# Designing a minibinder for a bacterial PTS EIIA domain

The target is a bacterial PTS EIIA type-2 domain-containing protein.

Target sequence: MRLSEMLKTNAINLRLKSRTKRDTLVEMVELLETGHGFNSQGEILDRVMRREAMMTTGIGNGVAIPHGKARSVDRMAAACGVAPEGIDFESEDGQPTYLFVLFVSPENAATLHVRVLANISRLLKEETVRKALREAKSPEAFLTVLQSAESAYIP

Starting minibinder: RRRRRRRRRRRRRREEERLELLEEKADFFFGEIVKRYFRKGGTGDDDDDLFDDIVKALESVLEELEEEEEEAEEEEEEEEE

Backbone model:
Amino acid sequence: MRLSEMLKTNAINLRLKSRTKRDTLVEMVELLETGHGFNSQGEILDRVMRREAMMTTGIGNGVAIPHGKARSVDRMAAACGVAPEGIDFESEDGQPTYLFVLFVSPENAATLHVRVLANISRLLKEETVRKALREAKSPEAFLTVLQSAESAYIP
Amino acid sequence: RRRRRRRRRRRRRREEERLELLEEKADFFFGEIVKRYFRKGGTGDDDDDLFDDIVKALESVLEELEEEEEEAEEEEEEEEE
């Protein structure tokens, strides 16, 4: 499953307002829930925060991939955010994070969960992709960049 | 009859637990590879090596997940006494 298939333009925010790691996770989960019409009653945020507390998903190179499994979710769903000025997301490289890819999966989707994580990693490996996503001027442009990268790098 | 249904429920639960453990293994590799890279003084000069290691580890877990799902399907089909 491709990231673009899990994403909607109303789940893309190119100017995150948060300044802390915790507020960023709250803002990203709200973006996902609003964009996809979920009402998890706090479950998605709880699961994503618990996963993040185990080991940061701020993997360096300006990127974080927060994620979680939730019982109230019936399909794979994603949200993307850009923080042009950077956020201290407690990344492993000690540097700010500018690009956030959040996804959630149903409880019984282990293979899809890992496949999606691998596919996101393949896309964000490419510096040109990371740069183009950060510089996108609209959610529609962001999604177009993503779809083009998927055609080039996802088998 | 009741025993057959109980055996199916236990098999499904054990399968779910095995798949969950493999998923947790993937999350562990994701974090540990990044930690080790930067602990060794990685600077990001060649970030291809970091992401390649992440992808390789995740694909290895994907292969295990797919094998486990195939084995579970075969066991379910061979549930004859």
């Amino acid at each position: 499953m491709r990231l673009s298939e899990m994403l909607k333009t109303n789940a893309i925010n190119l100017r995150l307002k948060s300044r802390t790691k915790r507020d960023t996770l709250v803002e990203m989960v709200e973006l996902l829930e609003t964009g996809h019409g979920f009402n998890s009653q706090g479950e998605i945020l709880d699961r994503v925060m618990r996963r993040e507390a185990m080991m940061t998903t701020g993997i360096g190179n300006g990127v974080a991939i927060p994620h979680g499994k939730a019982r109230s979710v019936d399909r794979m769903a994603a949200a993307c955010g850009v923080a042009p000025e950077g956020i201290d997301f407690e990344s492993e490289d000690g540097q700010p994070t500018y690009l956030f890819v959040l996804f959630v999966s149903p409880e019984n989707a282990a293979t899809l969960h890992v496949r999606v994580l691998a596919n996101i990693s393949r896309l964000l490996k490419e510096e040109t992709v990371r740069k183009a996503l950060r510089e996108a001027k609209s959610p529609e442009a962001f999604l177009t960049v993503l779809q083009s990268a998927e055609s080039a790098y996802i088998p | 009859r009741r025993r057959r249904r109980r055996r199916r429920r236990r098999r499904r639960r054990r399968e779910e637990e095995r798949l969950e453990l493999l998923e947790e293994k993937a999350d562990f590799f994701f974090g540990e590879i990044v930690k080790r890279y930067f602990r060794k003084g990685g600077t990001g000069d060649d970030d291809d090596d970091l992401f390649d290691d992440i992808v390789k580890a995740l694909e290895s877990v994907l292969e295990e997940l797919e094998e486990e799902e195939e084995e579970a399907e075969e066991e379910e089909e061979e549930e004859e006494e």

All structures and binding effects here are computed predictions, not laboratory measurements.

## 1. What does F30Y+E69Y do to the starting design?

The variant scores below it and cannot be placed reliably on the target. Binder Phe30, in helix 1, originally nestles among the target's Thr57, Ile59, Ile65 and Leu117, while Glu69, in helix 2, hydrogen-bonds to target Thr111. A hydroxyl may be unwelcome in that largely hydrophobic patch, or a ring may be a poor substitute for Glu69. Neither mutation is kept.

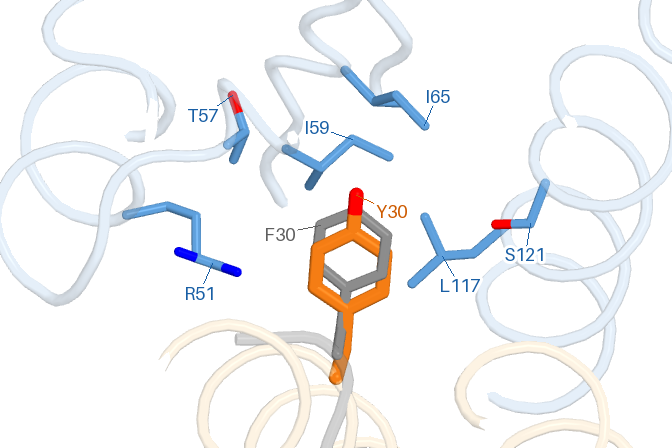
F30Y near target Thr57, Ile59, Ile65 and Leu117, with the old side chain gray, the new one orange and target residues blue. Dashes in these pictures mark polar contacts in a single prediction; a bond that most other predictions lack is treated as absent in the text.

## 2. How does F30A+K35W+F38H+V55Y fare?

Predicted affinity falls sharply, and no dependable complex emerges. Alanine removes the binder's Phe30 ring. The other mutations disturb Lys35 against target Glu92, Phe38 against target Gly60, Glu92 and Asp93, and Val55 against target Ser121 and Arg122. Lost hydrophobic contact and crowding are both plausible causes, and the starting design stays.

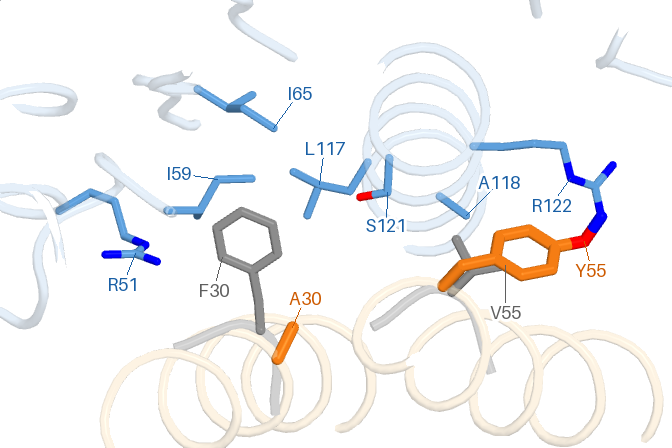
F30A and V55Y with target Ile59, Ile65, Leu117, Ser121 and Arg122.

## 3. What happens with E23M in helix 1?

This design scores above the start and becomes the current lead. Binder Glu23 lies against the target's Lys69, Ala110, His113 and Val114, with a salt bridge to Lys69 and a hydrogen bond to His113. Methionine gives up both polar links but keeps the same neighbors, suggesting that this spot prefers a flexible nonpolar chain to a partly buried charge. Elsewhere, binder Glu32 reaches target Met55, while Asp47 loses its salt bridge to target Arg130 and Leu62 leaves target Thr111.

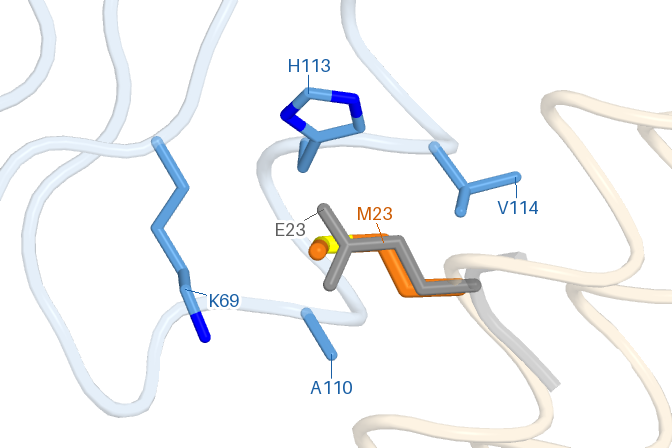
E23M beside target Lys69, Ala110, His113 and Val114.

## 4. Where does F30H+E66D rank?

It scores far below the current lead, with an uncertain binding position, and is discarded. Histidine puts a polar ring where binder Phe30 meets the target's hydrophobic patch. In helix 2, aspartate keeps the charge of Glu66 but may be too short for its salt bridge to target Arg115. Either could contribute.

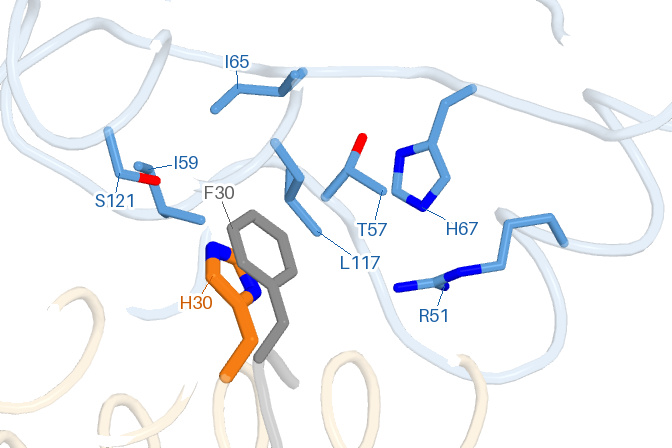
F30H among target Thr57, Ile59, Ile65 and Leu117.

## 5. What comes of F30V+G31E+D47T+I54Q?

Predicted affinity falls, and the binder settles in a different pose. Its Val30 touches target Val114 and Leu117 but misses Thr57, Ile59 and Ile65. Where Gly31 only grazed target Met55, Glu31 rests against it, forms a salt bridge with target Arg51 and hydrogen-bonds to His67. The binder's loop residue 47, previously without a steady partner, brushes target Lys125, and residue 54 loses its faint contact with target Ser121. The new polar links apparently do not offset the other changes, and the set is dropped.

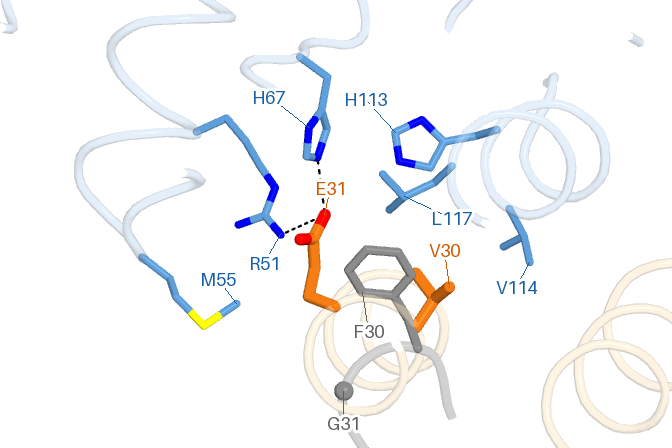
F30V and G31E near target Arg51, Met55, His67, Val114 and Leu117, with the old binder laid onto the new pose.

## 6. What is the effect of E20N+F30L+I54M+E59Q?

The variant lands far below the current lead, without a trustworthy placement. Neutralizing binder Glu20 and Glu59 rules out their salt bridges to target Lys69 and Arg122. Leucine keeps position 30 hydrophobic but lacks the broad ring, and methionine alters a residue that only skims target Ser121. The causes cannot be separated, and nothing carries forward.

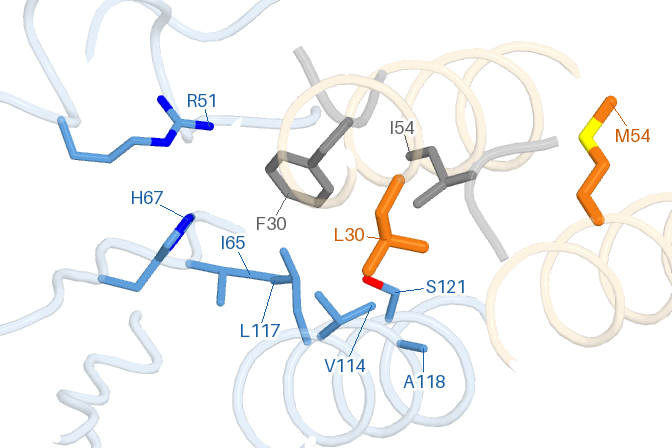
F30L and I54M with target Ile65, Val114, Leu117, Ala118 and Ser121.

## 7. How does E69Q in helix 2 compare?

Predicted affinity falls, so the binder keeps Glu69. Glutamine makes a hydrogen bond to target Thr111 just as glutamate does, so the contacts do not explain the drop. The negative charge may matter, which would also fit the tyrosine variant in trial 1.

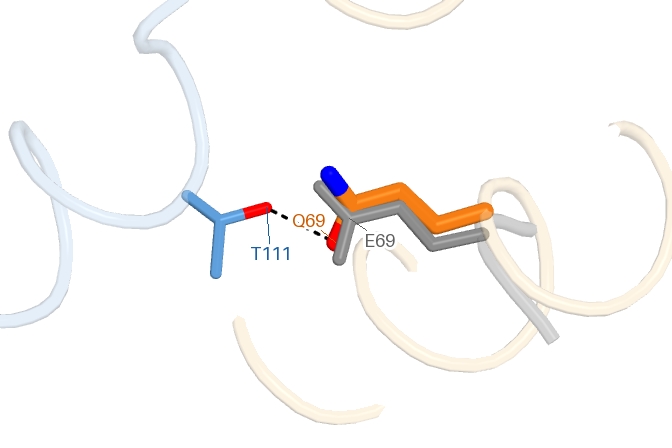
E69Q next to target Thr111.

## 8. What does D27S in helix 1 do?

It scores far below the current lead and is not adopted. Binder Asp27 forms a salt bridge with target Arg51 and a hydrogen bond with His67, whereas the serine variant has no convincing bound arrangement. Serine is shorter and uncharged, so this version of the binder may depend on the aspartate to hold helix 1 in place.

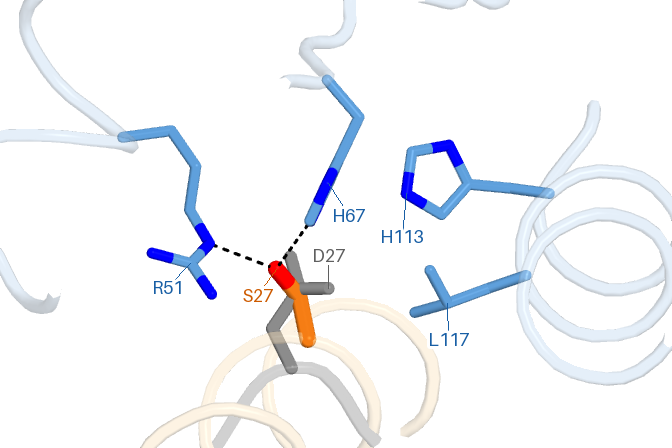
D27S near target Arg51, His67, His113 and Leu117.

## 9. What about D48T in the loop?

Predicted affinity holds about level, and the current lead stands. Binder Asp48 has no steady partner in that design, and threonine only brushes target Lys125. Binder Asp47 regains its salt bridge to target Arg130 and Leu62 returns to target Thr111, with no evident benefit.

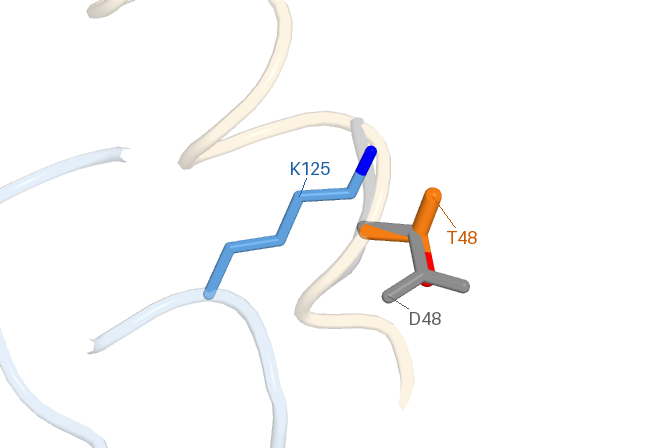
D48T beside target Lys125.

## 10. How does G31S in helix 1 turn out?

Predicted affinity rises, making this the current lead. Binder Gly31 has little contact with target Met55, but serine sits against it and hydrogen-bonds to target Arg51. A small hydroxyl-bearing side chain seems to fill the gap without crowding it. The binder's Asp47 and Leu62 also recover their links to target Arg130 and Thr111, while its Glu32 leaves target Met55 and its Phe51 leaves target Asn61.

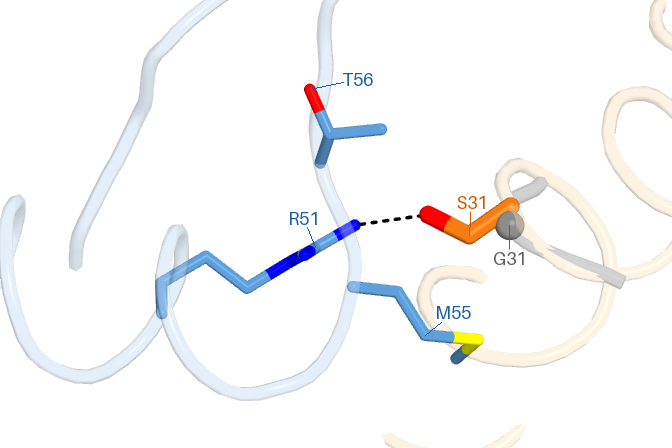
G31S with target Arg51, Met55 and Thr56.

## 11. What follows from E16L+D27S?

The pair scores below the current lead and is set aside. In helix 1, binder Leu16 only grazes target Asn108, which Glu16 contacted more fully. Ser27 hydrogen-bonds to target Arg51 and His67, but the salt bridge is gone. Binder Ser31 gains a hydrogen bond to the backbone of target Thr56, and Phe51 regains target Asn61. Meanwhile, binder Phe38 and Leu58 lose target Gly60 and Val114, respectively. The lost charge pair and packing may outweigh the gains.

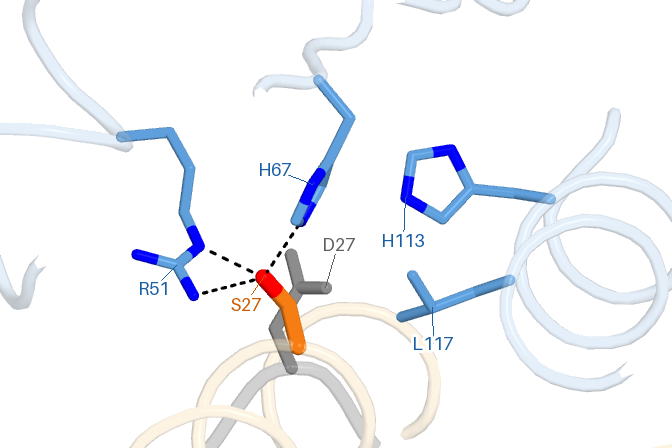
D27S with target Arg51, His67, His113 and Leu117.

## 12. Where does V34A+K35R in helix 1 place the design?

It scores above the current lead and replaces it. Like valine, binder Ala34 touches target Ile59 and Glu92, and Arg35 lies against Glu92 as lysine did. Binder Asp27 adds hydrogen bonds with target Arg51 and His113, Ser31 bonds to the backbone of target Thr56, and Glu16 eases away from target Asn108. The smaller alanine may let the helix sit closer, and arginine suits an acidic neighbor, but neither is tested alone.

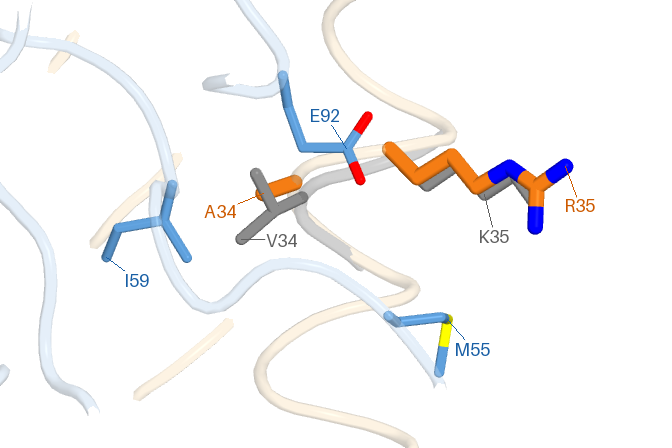
V34A and K35R near target Met55, Ile59 and Glu92.

## 13. What results from E16L+D27S+V55I+L65M?

Predicted affinity rises, and all four mutations enter the current lead. Binder Leu16 now rests against target Asn108. Ser27 keeps hydrogen bonds to target Arg51 and His67, giving up the salt bridge and the bond to His113. In helix 2, Ile55 retains target Ser121 and Arg122, and Met65 retains target Ala110, Thr111 and Val114. Binder Glu69 gains packing with target Thr111, while Asp52 loses some with target Lys125.

E16L+D27S scored below the lead of trial 11, so context matters. The helix 2 mutations may fill space better, or Ala34 and Arg35 may make the pair tolerable.

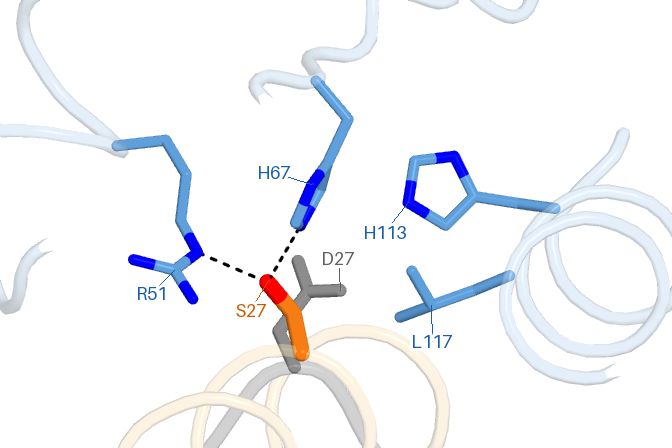
D27S alongside target Arg51, His67, His113 and Leu117.

## 14. How does M23K+A34F+F51M+I55Y perform?

Predicted affinity falls steeply, and the model cannot settle on a bound position. Lysine puts a charge where binder Met23 meets target Ala110, His113 and Val114. Rings at binder positions 34 and 55 may crowd target Ile59 and Ser121, respectively. Methionine removes the binder's Phe51 ring from target Ile59, Asn61, Leu124 and Lys125. Any of these could be responsible, and none is kept.

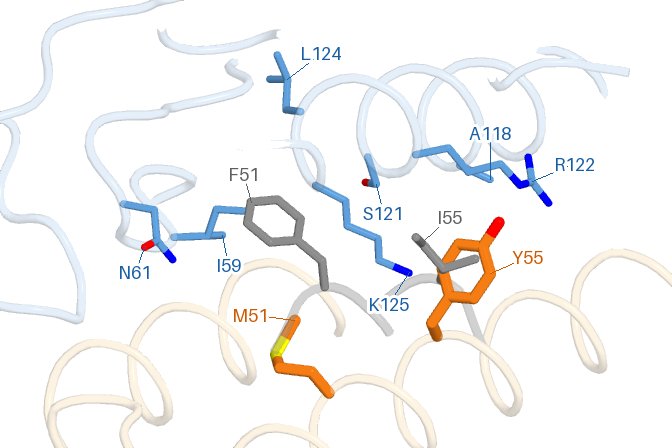
F51M and I55Y near target Ile59, Asn61, Ser121, Arg122, Leu124 and Lys125, with the variant laid onto the earlier design's pose.

## 15. What does F28L in helix 1 bring?

It scores about even with the current lead, which is retained. Binder Phe28 leans on target Met55, whereas leucine meets neighboring Met54, and binder Glu69 loses its packing with target Thr111. Trading one methionine contact for another appears to make little difference.

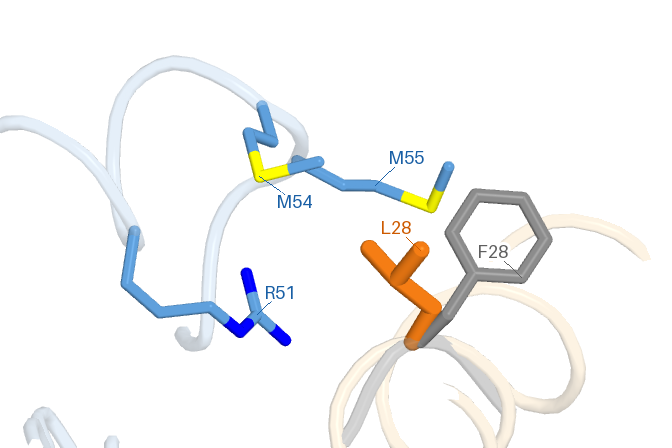
F28L near target Arg51, Met54 and Met55.

## 16. What is the outcome of E77A in helix 2?

Predicted affinity is essentially unchanged, and the mutation is left out. Neither glutamate nor alanine has a steady target contact here, which probably explains the indifference. Binder Glu59 loses some packing with target Arg122, at no apparent cost.

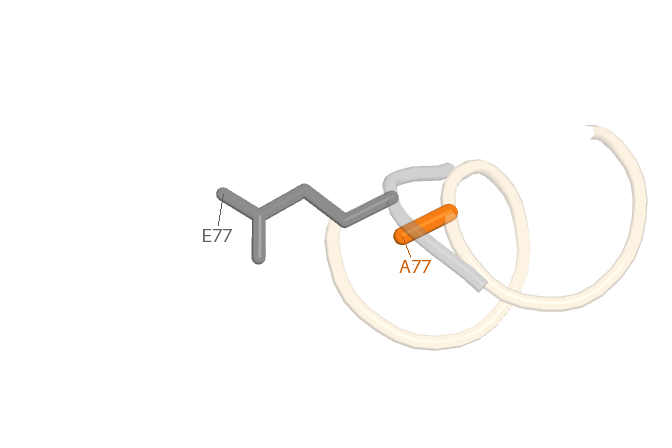
E77A, with no target residue close enough to be drawn.

## What does this target want from a binder?

The best design is that of trial 13, carrying E16L+E23M+D27S+G31S+V34A+K35R+V55I+L65M. It scores far above the start, and its interface is predicted with confidence.

Final sequence: RRRRRRRRRRRRRRELERLELLMEKASFFFSEIARRYFRKGGTGDDDDDLFDDIIKALESVLEEMEEEEEEAEEEEEEEEE

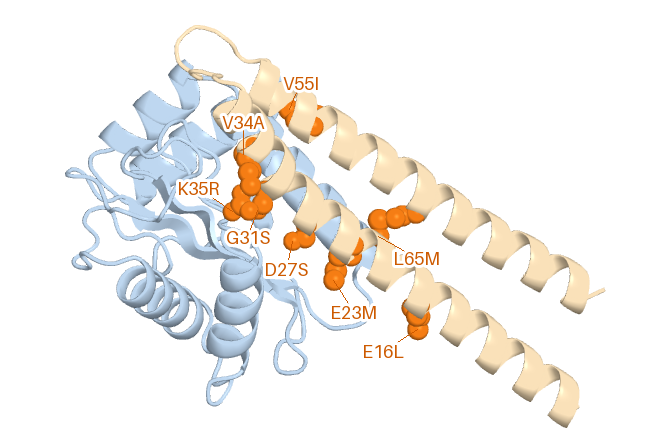
The final complex, with the target pale blue, the binder pale orange and side chains that differ from the start as orange spheres.

The predictions favor a hydrophobic face spanning both binder helices. Phe30 sits by target Ile59, Ile65 and Leu117, and every variant replacing it scores lower, though each has other mutations too. Binder Phe38 covers target Gly60, Glu92 and Asp93, and Phe51 covers target Ile59 and Leu124. The binder's Met23, Ile55, Leu58, Leu62 and Met65 line the target from Ala110 to Arg122, with Met23 supported by a single-mutation trial.

Near target Arg51, small hydrogen-bonding side chains are favored: binder Ser31 helps by itself, while Ser27 appears in a better design only with other changes. Ala34 and Arg35 are favored as a pair, with Arg35 forming a salt bridge to target Glu92 in the final model. The binder's acidic Glu20, Asp52, Glu59 and Glu66 meet target Lys69, Lys125, Arg122 and Arg115, respectively, and binder position 69 prefers glutamate to glutamine.

The predictions argue against replacing binder Phe30, placing a charge at position 23 or making D27S alone. Less certainly, they disfavor bulky rings at binder positions 34 and 55.